# Shaping a minibinder for a DUF5329 protein

How can a small protein settle against a surface that is both positively charged and rich in hydrogen-bonding groups? This site on a bacterial DUF5329 domain-containing protein sets lysines and arginines beside a loop of serines, threonine and an exposed isoleucine. A binder must compensate for the water it displaces from them.

Target: MTRRIFLLLFAMTASLFAREAKEDARIDALLKKVASLEGATFIRNGSEHSAKEAAGHLRKKLGRAGERVKTAEDFIDGCATKSSITGKPYKIRFSDGSEKESGPYLHGELKKIGAAG

Starting binder, 92 residues: SELEEKLERLVREFDEKTGFQDEPHTEEEREFAEKLRRKFKNGEDLIAFAEKMGIPKEAVEIARILLKENGKLTDNIIFLVNDALYRKLKAQ

Predicted structure:
Amino acid sequence: MTRRIFLLLFAMTASLFAREAKEDARIDALLKKVASLEGATFIRNGSEHSAKEAAGHLRKKLGRAGERVKTAEDFIDGCATKSSITGKPYKIRFSDGSEKESGPYLHGELKKIGAAG
Amino acid sequence: SELEEKLERLVREFDEKTGFQDEPHTEEEREFAEKLRRKFKNGEDLIAFAEKMGIPKEAVEIARILLKENGKLTDNIIFLVNDALYRKLKAQ
């Protein structure tokens, strides 16, 4: 009895530090935006990846980072901005040939998502 | 620069060999990394230990380059070495 009550109280306090549902929705919208960029090339440490591969990679990074990602902004800064090894910014080459750093681009898209919703 | 290009190549080779994709550590992996930081006085000892444990030579080379450029044991060295060790153990 007492141990089960302690575990329930522990689980309740742990959930208070969990990511808010609105932040999950904002992150999901960002991942859908990344996946929607057909024809774009995502550049990580000199390697080129499709939009689908990039979205899958970012989803994997989100899962591994877990509760350390509290906001969509945390997700961009911690997972989508630069290599943790080389420090080089991730980049996106769009179908028209223009190139942007992934972090600033996604922050801009996040503002659009917030404005719409 | 020539050094940045070399690092990019080595990271790409490491990724291709192991499936490492510049992934953040889980909480368990971060706890293990903190133990490595406390156990080893300096980066040379950490890297030599990891090499002896059989991590990929690309990871060893990256870690040594980073140590030389940084002049000290930094988080990216520990995270790389920790990830390579963790993957080695999981493959067994």
């Amino acid at each position: 009895m007492t141990r089960r009550i302690f575990l329930l109280l522990f689980a309740m306090t742990a959930s208070l530090f969990a990511r808010e549902a609105k932040e999950d929705a904002r992150i999901d919208a960002l991942l859908k935006k990344v996946a929607s960029l057909e024809g774009a090339t995502f550049i990580r440490n000199g390697s080129e990846h499709s939009a689908k591969e990039a979205a899958g990679h970012l989803r994997k990074k989100l899962g591994r980072a877990g509760e350390r990602v509290k906001t969509a902004e945390d997700f961009i800064d911690g997972c989508a901005t630069k290599s943790s090894i080389t420090g080089k910014p991730y980049k996106i080459r769009f179908s028209d040939g223009s190139e942007k750093e992934s972090g600033p681009y996604l922050h801009g898209e996040l503002k659009k998502i917030g404005a719409a919703g | 620069s020539e050094l940045e290009e070399k690092l990019e190549r080595l990271v790409r080779e490491f990724d291709e060999k192991t499936g490492f994709q510049d992934e953040p550590h889980t909480e368990e992996e971060r706890e293990f990394a903190e133990k490595l930081r406390r156990k080893f006085k300096n980066g040379e000892d950490l890297i030599a230990f990891a090499e002896k444990m059989g991590i990929p030579k690309e990871a060893v080379e990256i870690a040594r380059i980073l140590l030389k450029e940084n002049g000290k044991l930094t988080d990216n060295i520990i995270f790389l070495v920790n990830d390579a060790l963790y993957r080695k153990l999981k493959a067994q």

All structures and outcomes here are computed, so every statement about binding rests on a prediction and not on a measurement. Each trial alters the template, meaning the best design so far. Substituted residues always belong to the binder.

## Trial 1

Q: Binder V11 rests against target N45, while D22 hydrogen-bonds to target K61, S83, S84 and Y90. What does V11M/D22L do?

A: The pair is predicted to be severely damaging, leaving no reliable binding arrangement. Leucine cannot reproduce aspartate's side-chain hydrogen bonds, a likely cause, although V11M may contribute.

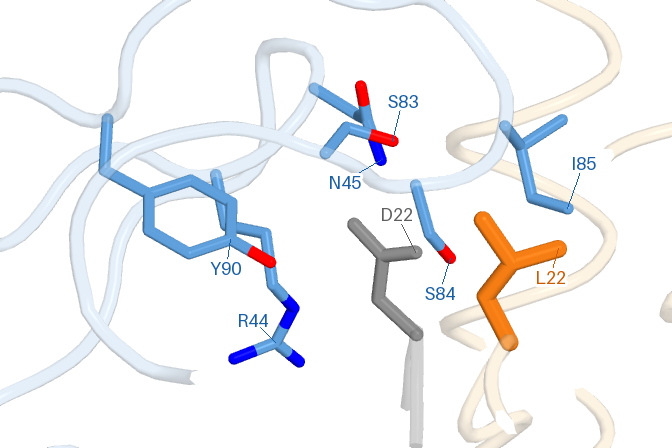
D22L overlaid near target N45, S83, S84 and Y90, with the old side chain gray, the new one orange and target residues blue, as in all close-ups. Dashes in these pictures mark polar contacts in a single prediction; the text counts only contacts that most of the models share.

## Trial 2

Q: E27, in the binder's second helix, only grazes target R68. How does E27D fare?

A: It is predicted to be tolerated, and the template stays. D27 forms a salt bridge with R68, while binder L80 loses contact with target I85. The gain and loss may cancel.

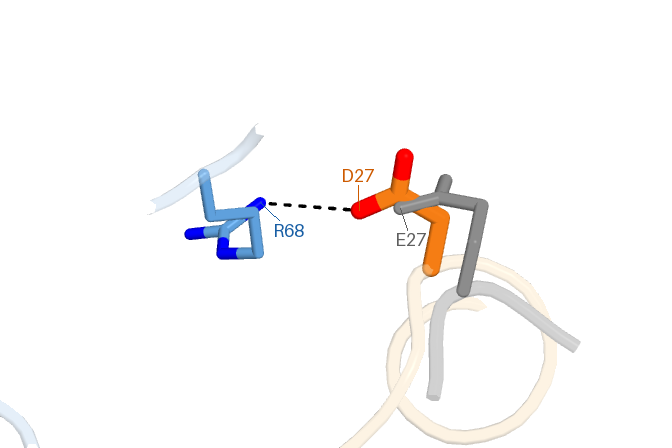
E27D beside target R68.

## Trial 3

Q: Binder loop residue H25 hydrogen-bonds through its backbone to target R68. What follows from H25E?

A: The substitution is predicted to be advantageous and enters the template. The backbone bond remains, and binder F79 now lies against target S84 and I85. Extra negative charge plausibly suits this basic surface, even without a new salt bridge.

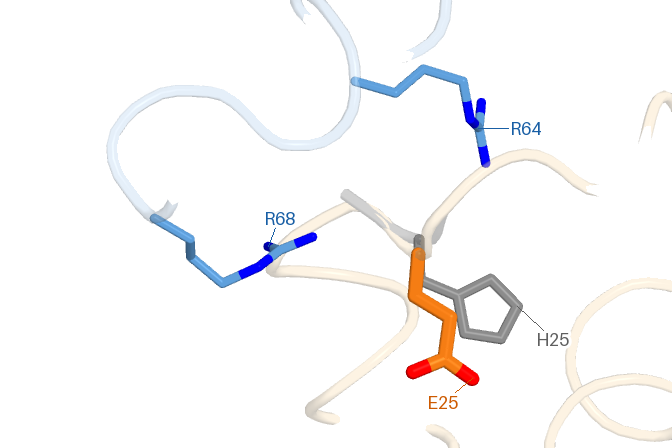
H25E with target R64 and R68.

## Trial 4

Q: Binder R30 touches the like-charged target R68, and F79, in the fifth helix, covers target S84 and I85. What about R30K/F79I?

A: Together they are predicted to be damaging and are dropped. K30 has no lasting target contact, and I79 reaches only I85. Reduced coverage of the target loop may matter, but this trial cannot separate the substitutions.

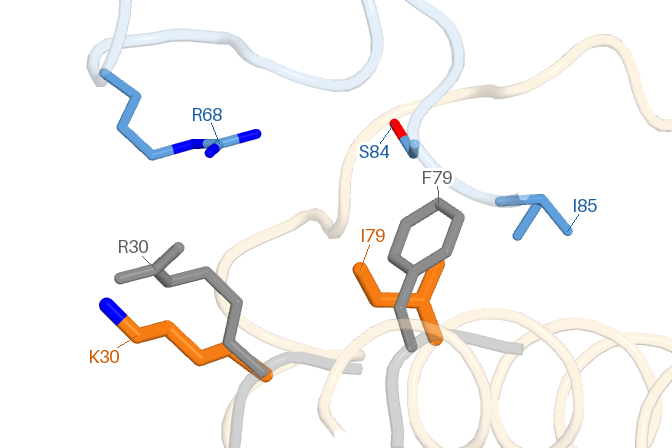
R30K/F79I with target R68, S84 and I85.

## Trial 5

Q: Binder loop residue Q21 leans on target H57 and makes a backbone hydrogen bond to it. What happens with Q21S?

A: Serine is predicted to be damaging, so Q21 stays. The backbone bond survives but the packing disappears, suggesting that serine is too short to cover H57.

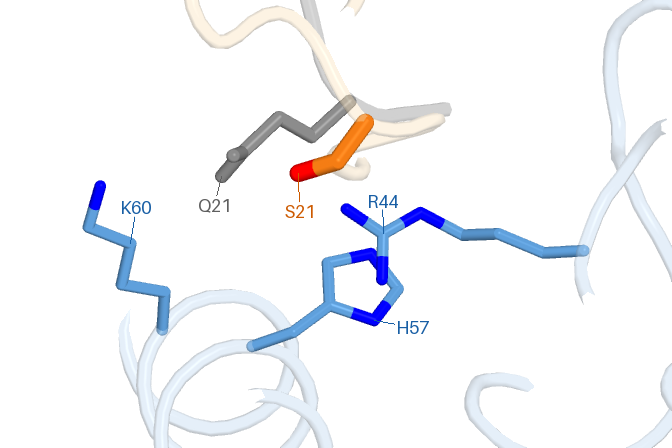
Q21S near target R44, H57 and K60.

## Trial 6

Q: Binder R30 still lies against target R68. What does R30K do alone?

A: This exchange is predicted to be tolerated, though it is not adopted. Lysine preserves both the contact and the closeness of like charges. That points to F79I as the likelier liability in trial 4.

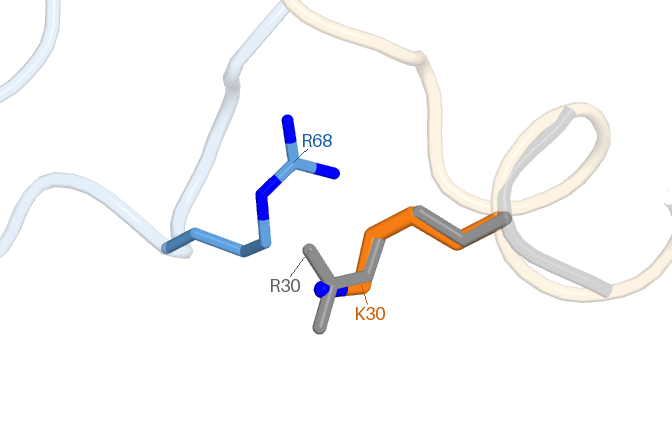
R30K beside target R68.

## Trial 7

Q: Binder E27 sits at the edge of target R68's reach. How does E27K compare?

A: The charge reversal is predicted to be damaging and is discarded. K27 holds no persistent target contact. Since aspartate is tolerated here, negative charge near R68 probably matters more than side-chain length.

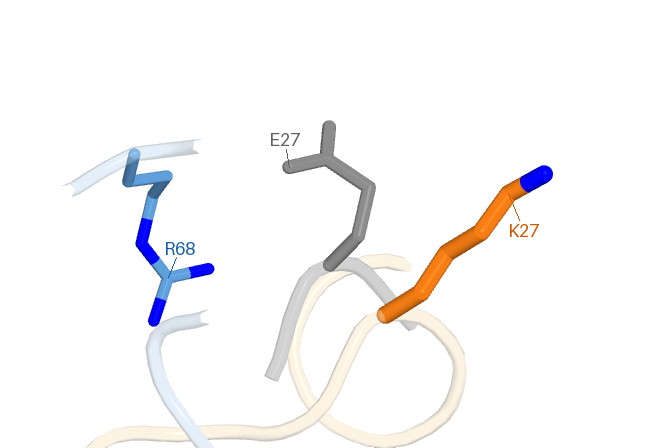
E27K beside target R68.

## Trial 8

Q: Binder loop residue P24 nestles against target K61 and A65, its backbone bonding to target R64. What is the effect of P24A?

A: Alanine is predicted to be advantageous and joins the template. It keeps those contacts, while binder D22 gains a backbone bond to target H57 and binder V11 reaches target I85. Salt bridges from binder E8 and D15 to target K88 and R44, respectively, are lost. Removing proline's ring may let the loop seat better.

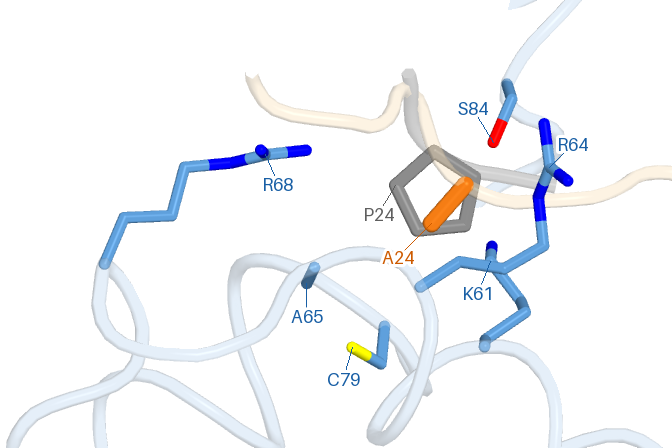
P24A with target K61, R64, A65 and R68.

## Trial 9

Q: The ring of binder F79 covers target S84 and I85. What does F79N bring?

A: It is predicted to be severely damaging, and the template is unchanged. N79 merely brushes S84, and new salt bridges elsewhere fail to compensate. A small polar side chain presumably cannot shield the hydrophobic I85.

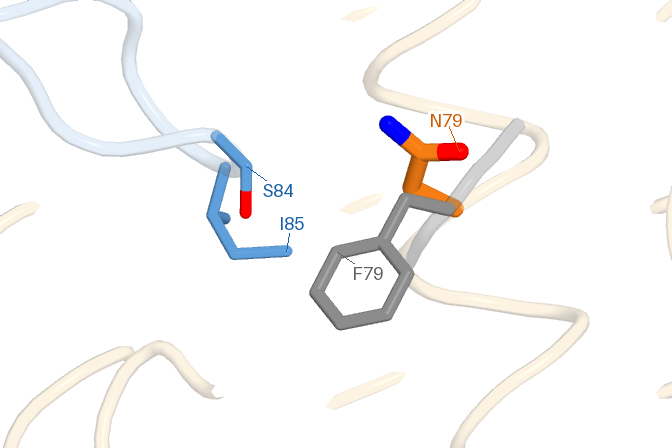
F79N with target S84 and I85.

## Trial 10

Q: Binder L3 has no regular target partner, and binder D83 just skims target R64. How does L3R/D83T fare?

A: The combination is predicted to be advantageous, and both substitutions carry forward. Neither new residue engages the target consistently. Elsewhere, binder F14 meets target I85, and binder N76 shifts its hydrogen bond from the backbone of I85 to that of target S84. The benefit seems indirect and cannot be assigned to either substitution.

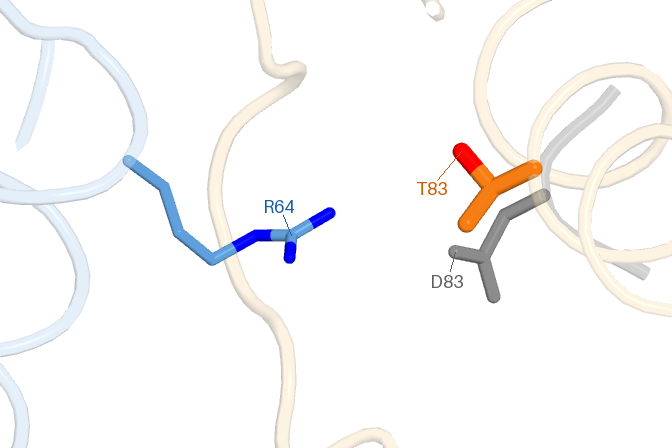
D83T near target R64.

## Trial 11

Q: Binder D22 hydrogen-bonds to target H57, S83, S84, I85 and Y90, while binder L80 touches I85. What comes of D22Y/L80M?

A: This pair is predicted to be severely damaging and is set aside. M80 still touches I85, but Y22 trades the old network for target K60 and R64. Tyrosine probably cannot fit where the compact aspartate does, though L80M is not tested alone.

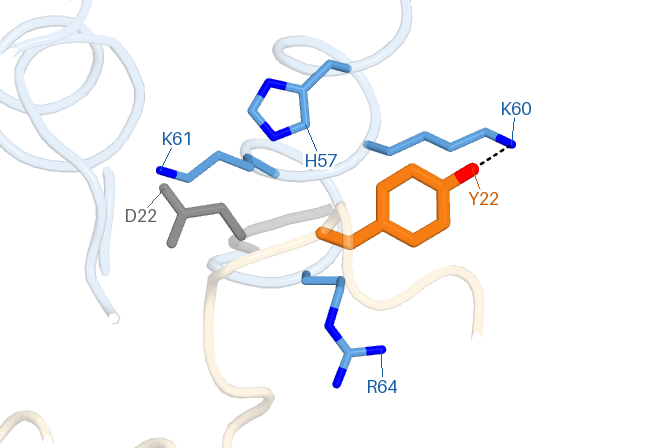
D22Y, with the designs overlaid, near target H57, K60, K61 and R64.

## Trial 12

Q: Binder F79 remains against target S84 and I85. What happens with F79L?

A: Leucine is predicted to be damaging, so phenylalanine stays. L79 touches both residues, but binder V11 and F14 lose I85. The broad ring may support the surrounding packing in a way that a branched side chain cannot.

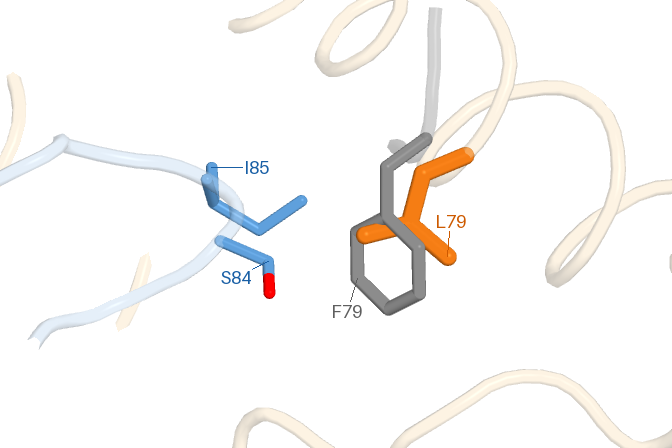
F79L with target S84 and I85.

## Trial 13

Q: E29, in the binder's second helix, forms a salt bridge with target R64. What does E29P do?

A: The substitution is predicted to be severely damaging and is not kept. The bridge disappears, the binder shifts, and its D22 loses target H57 and S83. Both the missing charge and proline's disruption of helical hydrogen bonding could contribute.

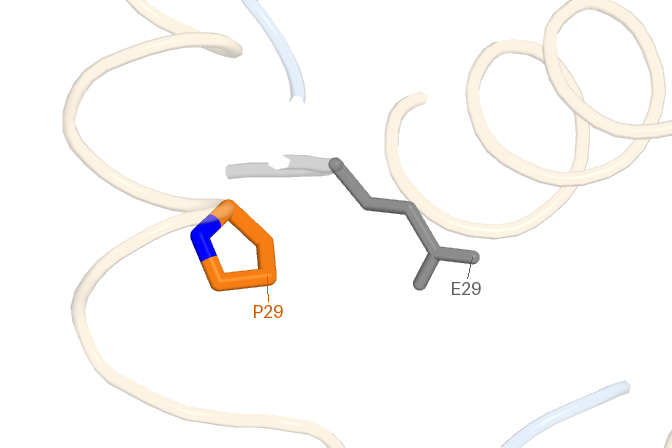
E29P, with the designs overlaid and no target residue near enough to draw.

## Trial 14

Q: In this template, binder E8 touches target N45 and G46 and again pairs with target K88. How does E8K fare?

A: The reversal is predicted to be tolerated, with no change of template. K8 retains the N45 and G46 contacts without the salt bridge, which therefore seems dispensable.

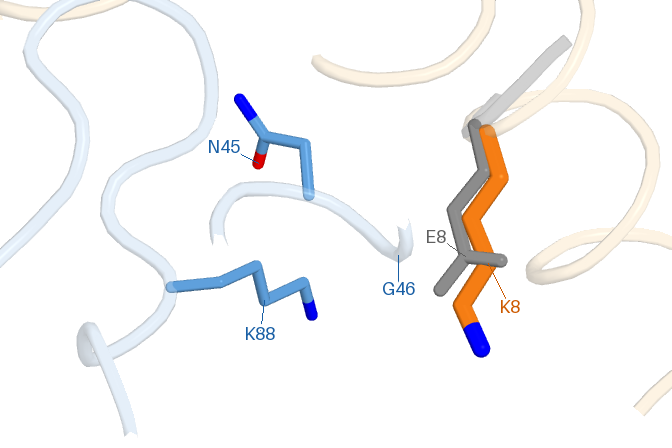
E8K with target N45, G46 and K88.

## Trial 15

Q: Binder D15 lightly brushes target I85, and binder R30 abuts target R68. What follows from D15E/R30W?

A: These substitutions are predicted to be advantageous together, and both enter the template. Neither keeps a stable target contact, but binder E69 gains a salt bridge with target K88. Relieving repulsion at R68 is a plausible explanation, although D15E may share the credit.

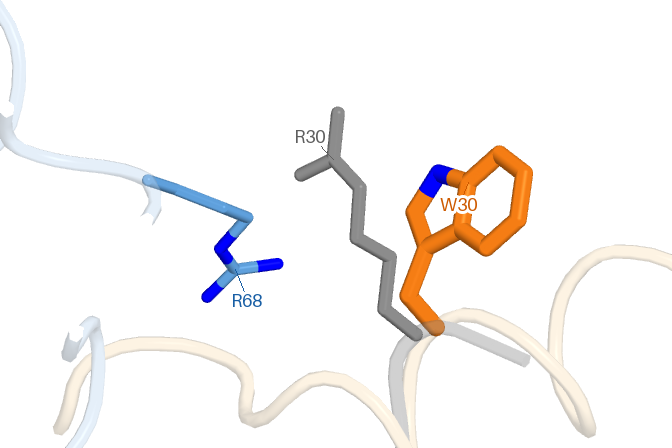
R30W near target R68.

## Trial 16

Q: Binder E29 pairs with target R64, and binder F79 covers target S84 and I85. What about E29N/F79Y?

A: The pair is predicted to be severely damaging and goes no further. Y79 preserves the packing, whereas neutral N29 scarcely reaches R64. The lost salt bridge is the visible suspect, but tyrosine's hydroxyl could also carry a cost.

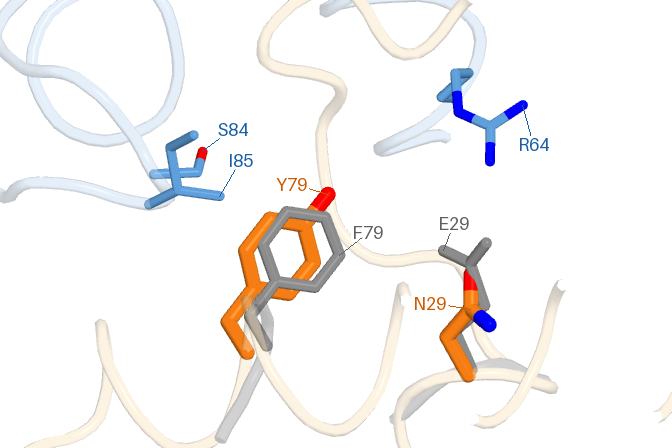
E29N/F79Y with target R64, S84 and I85.

## Trial 17

Q: Binder A24 contacts target K61, R64 and A65, while binder loop residue I55 has no steady partner on the target. What does A24P/I55V do?

A: It is predicted to be severely damaging, and the template stands. P24 keeps the local contacts and V55 adds none, but binder D22 loses its backbone bond to target H57. This mirrors trial 8 and suggests that proline constrains the loop unfavorably, though I55V may add to the loss.

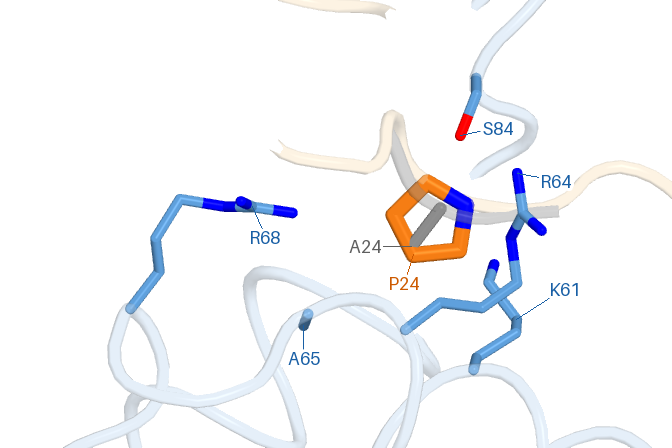
A24P with target K61, R64, A65 and R68.

## Trial 18

Q: L66, in the binder's fourth helix, rests on target T86, near binder F79's partners, target S84 and I85. How does L66S/F79Q fare?

A: The two are predicted to be severely damaging and are left out. Neither polar replacement maintains a target contact. Lost hydrophobic coverage of the loop is the likely reason, with each substitution's share unknown.

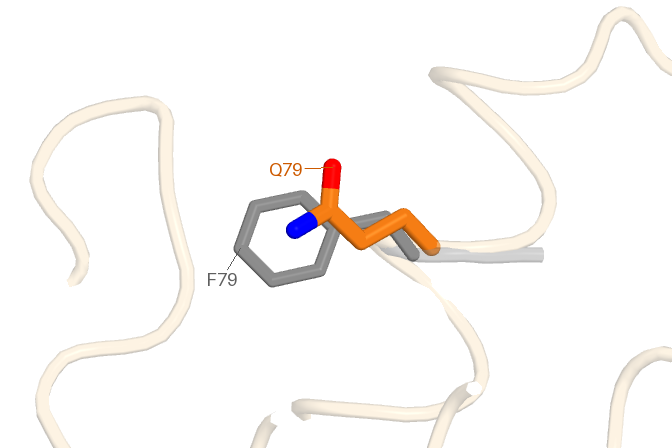
F79Q, with the designs overlaid and no target residue near enough to draw.

## What this target wants

The best design comes from trial 15 and carries L3R/D15E/P24A/H25E/R30W/D83T. Its predicted binding is far better than that of the starting design, and its interface is modelled with confidence.

Final binder: SEREEKLERLVREFEEKTGFQDEAETEEEWEFAEKLRRKFKNGEDLIAFAEKMGIPKEAVEIARILLKENGKLTDNIIFLVNTALYRKLKAQ

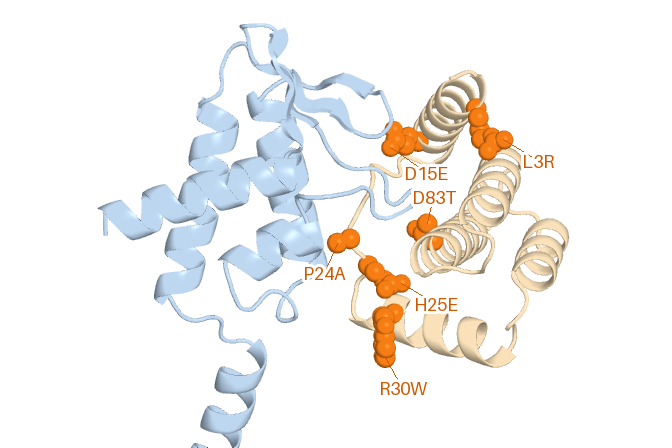
The final complex, with the target pale blue, the binder pale orange and side chains that differ from the start as orange spheres.

The predictions favor an acidic binder loop and adjoining helix facing the target's basic residues. Binder D22 supplies a compact hydrogen-bond acceptor for target S83 and Y90, while binder E23 and E29 pair with target R64. Glutamine is preferred to serine at binder position 21, alanine to proline at 24, and glutamate to histidine at 25.

They also favor hydrophobic cover for target I85 and T86, provided by binder L7, V11, F20, L66, F79 and L80. Phenylalanine is the best residue tried at 79, and binder N76 adds a hydrogen bond to the target loop's backbone.

Designs fare worse in the models with bulky replacements for D22, loss of E29's charge, lysine at 27, or smaller or polar residues at 79, although some of this evidence comes from paired substitutions. Extra salt bridges at the margins appear less valuable than preserving the central hydrogen bonds and packing.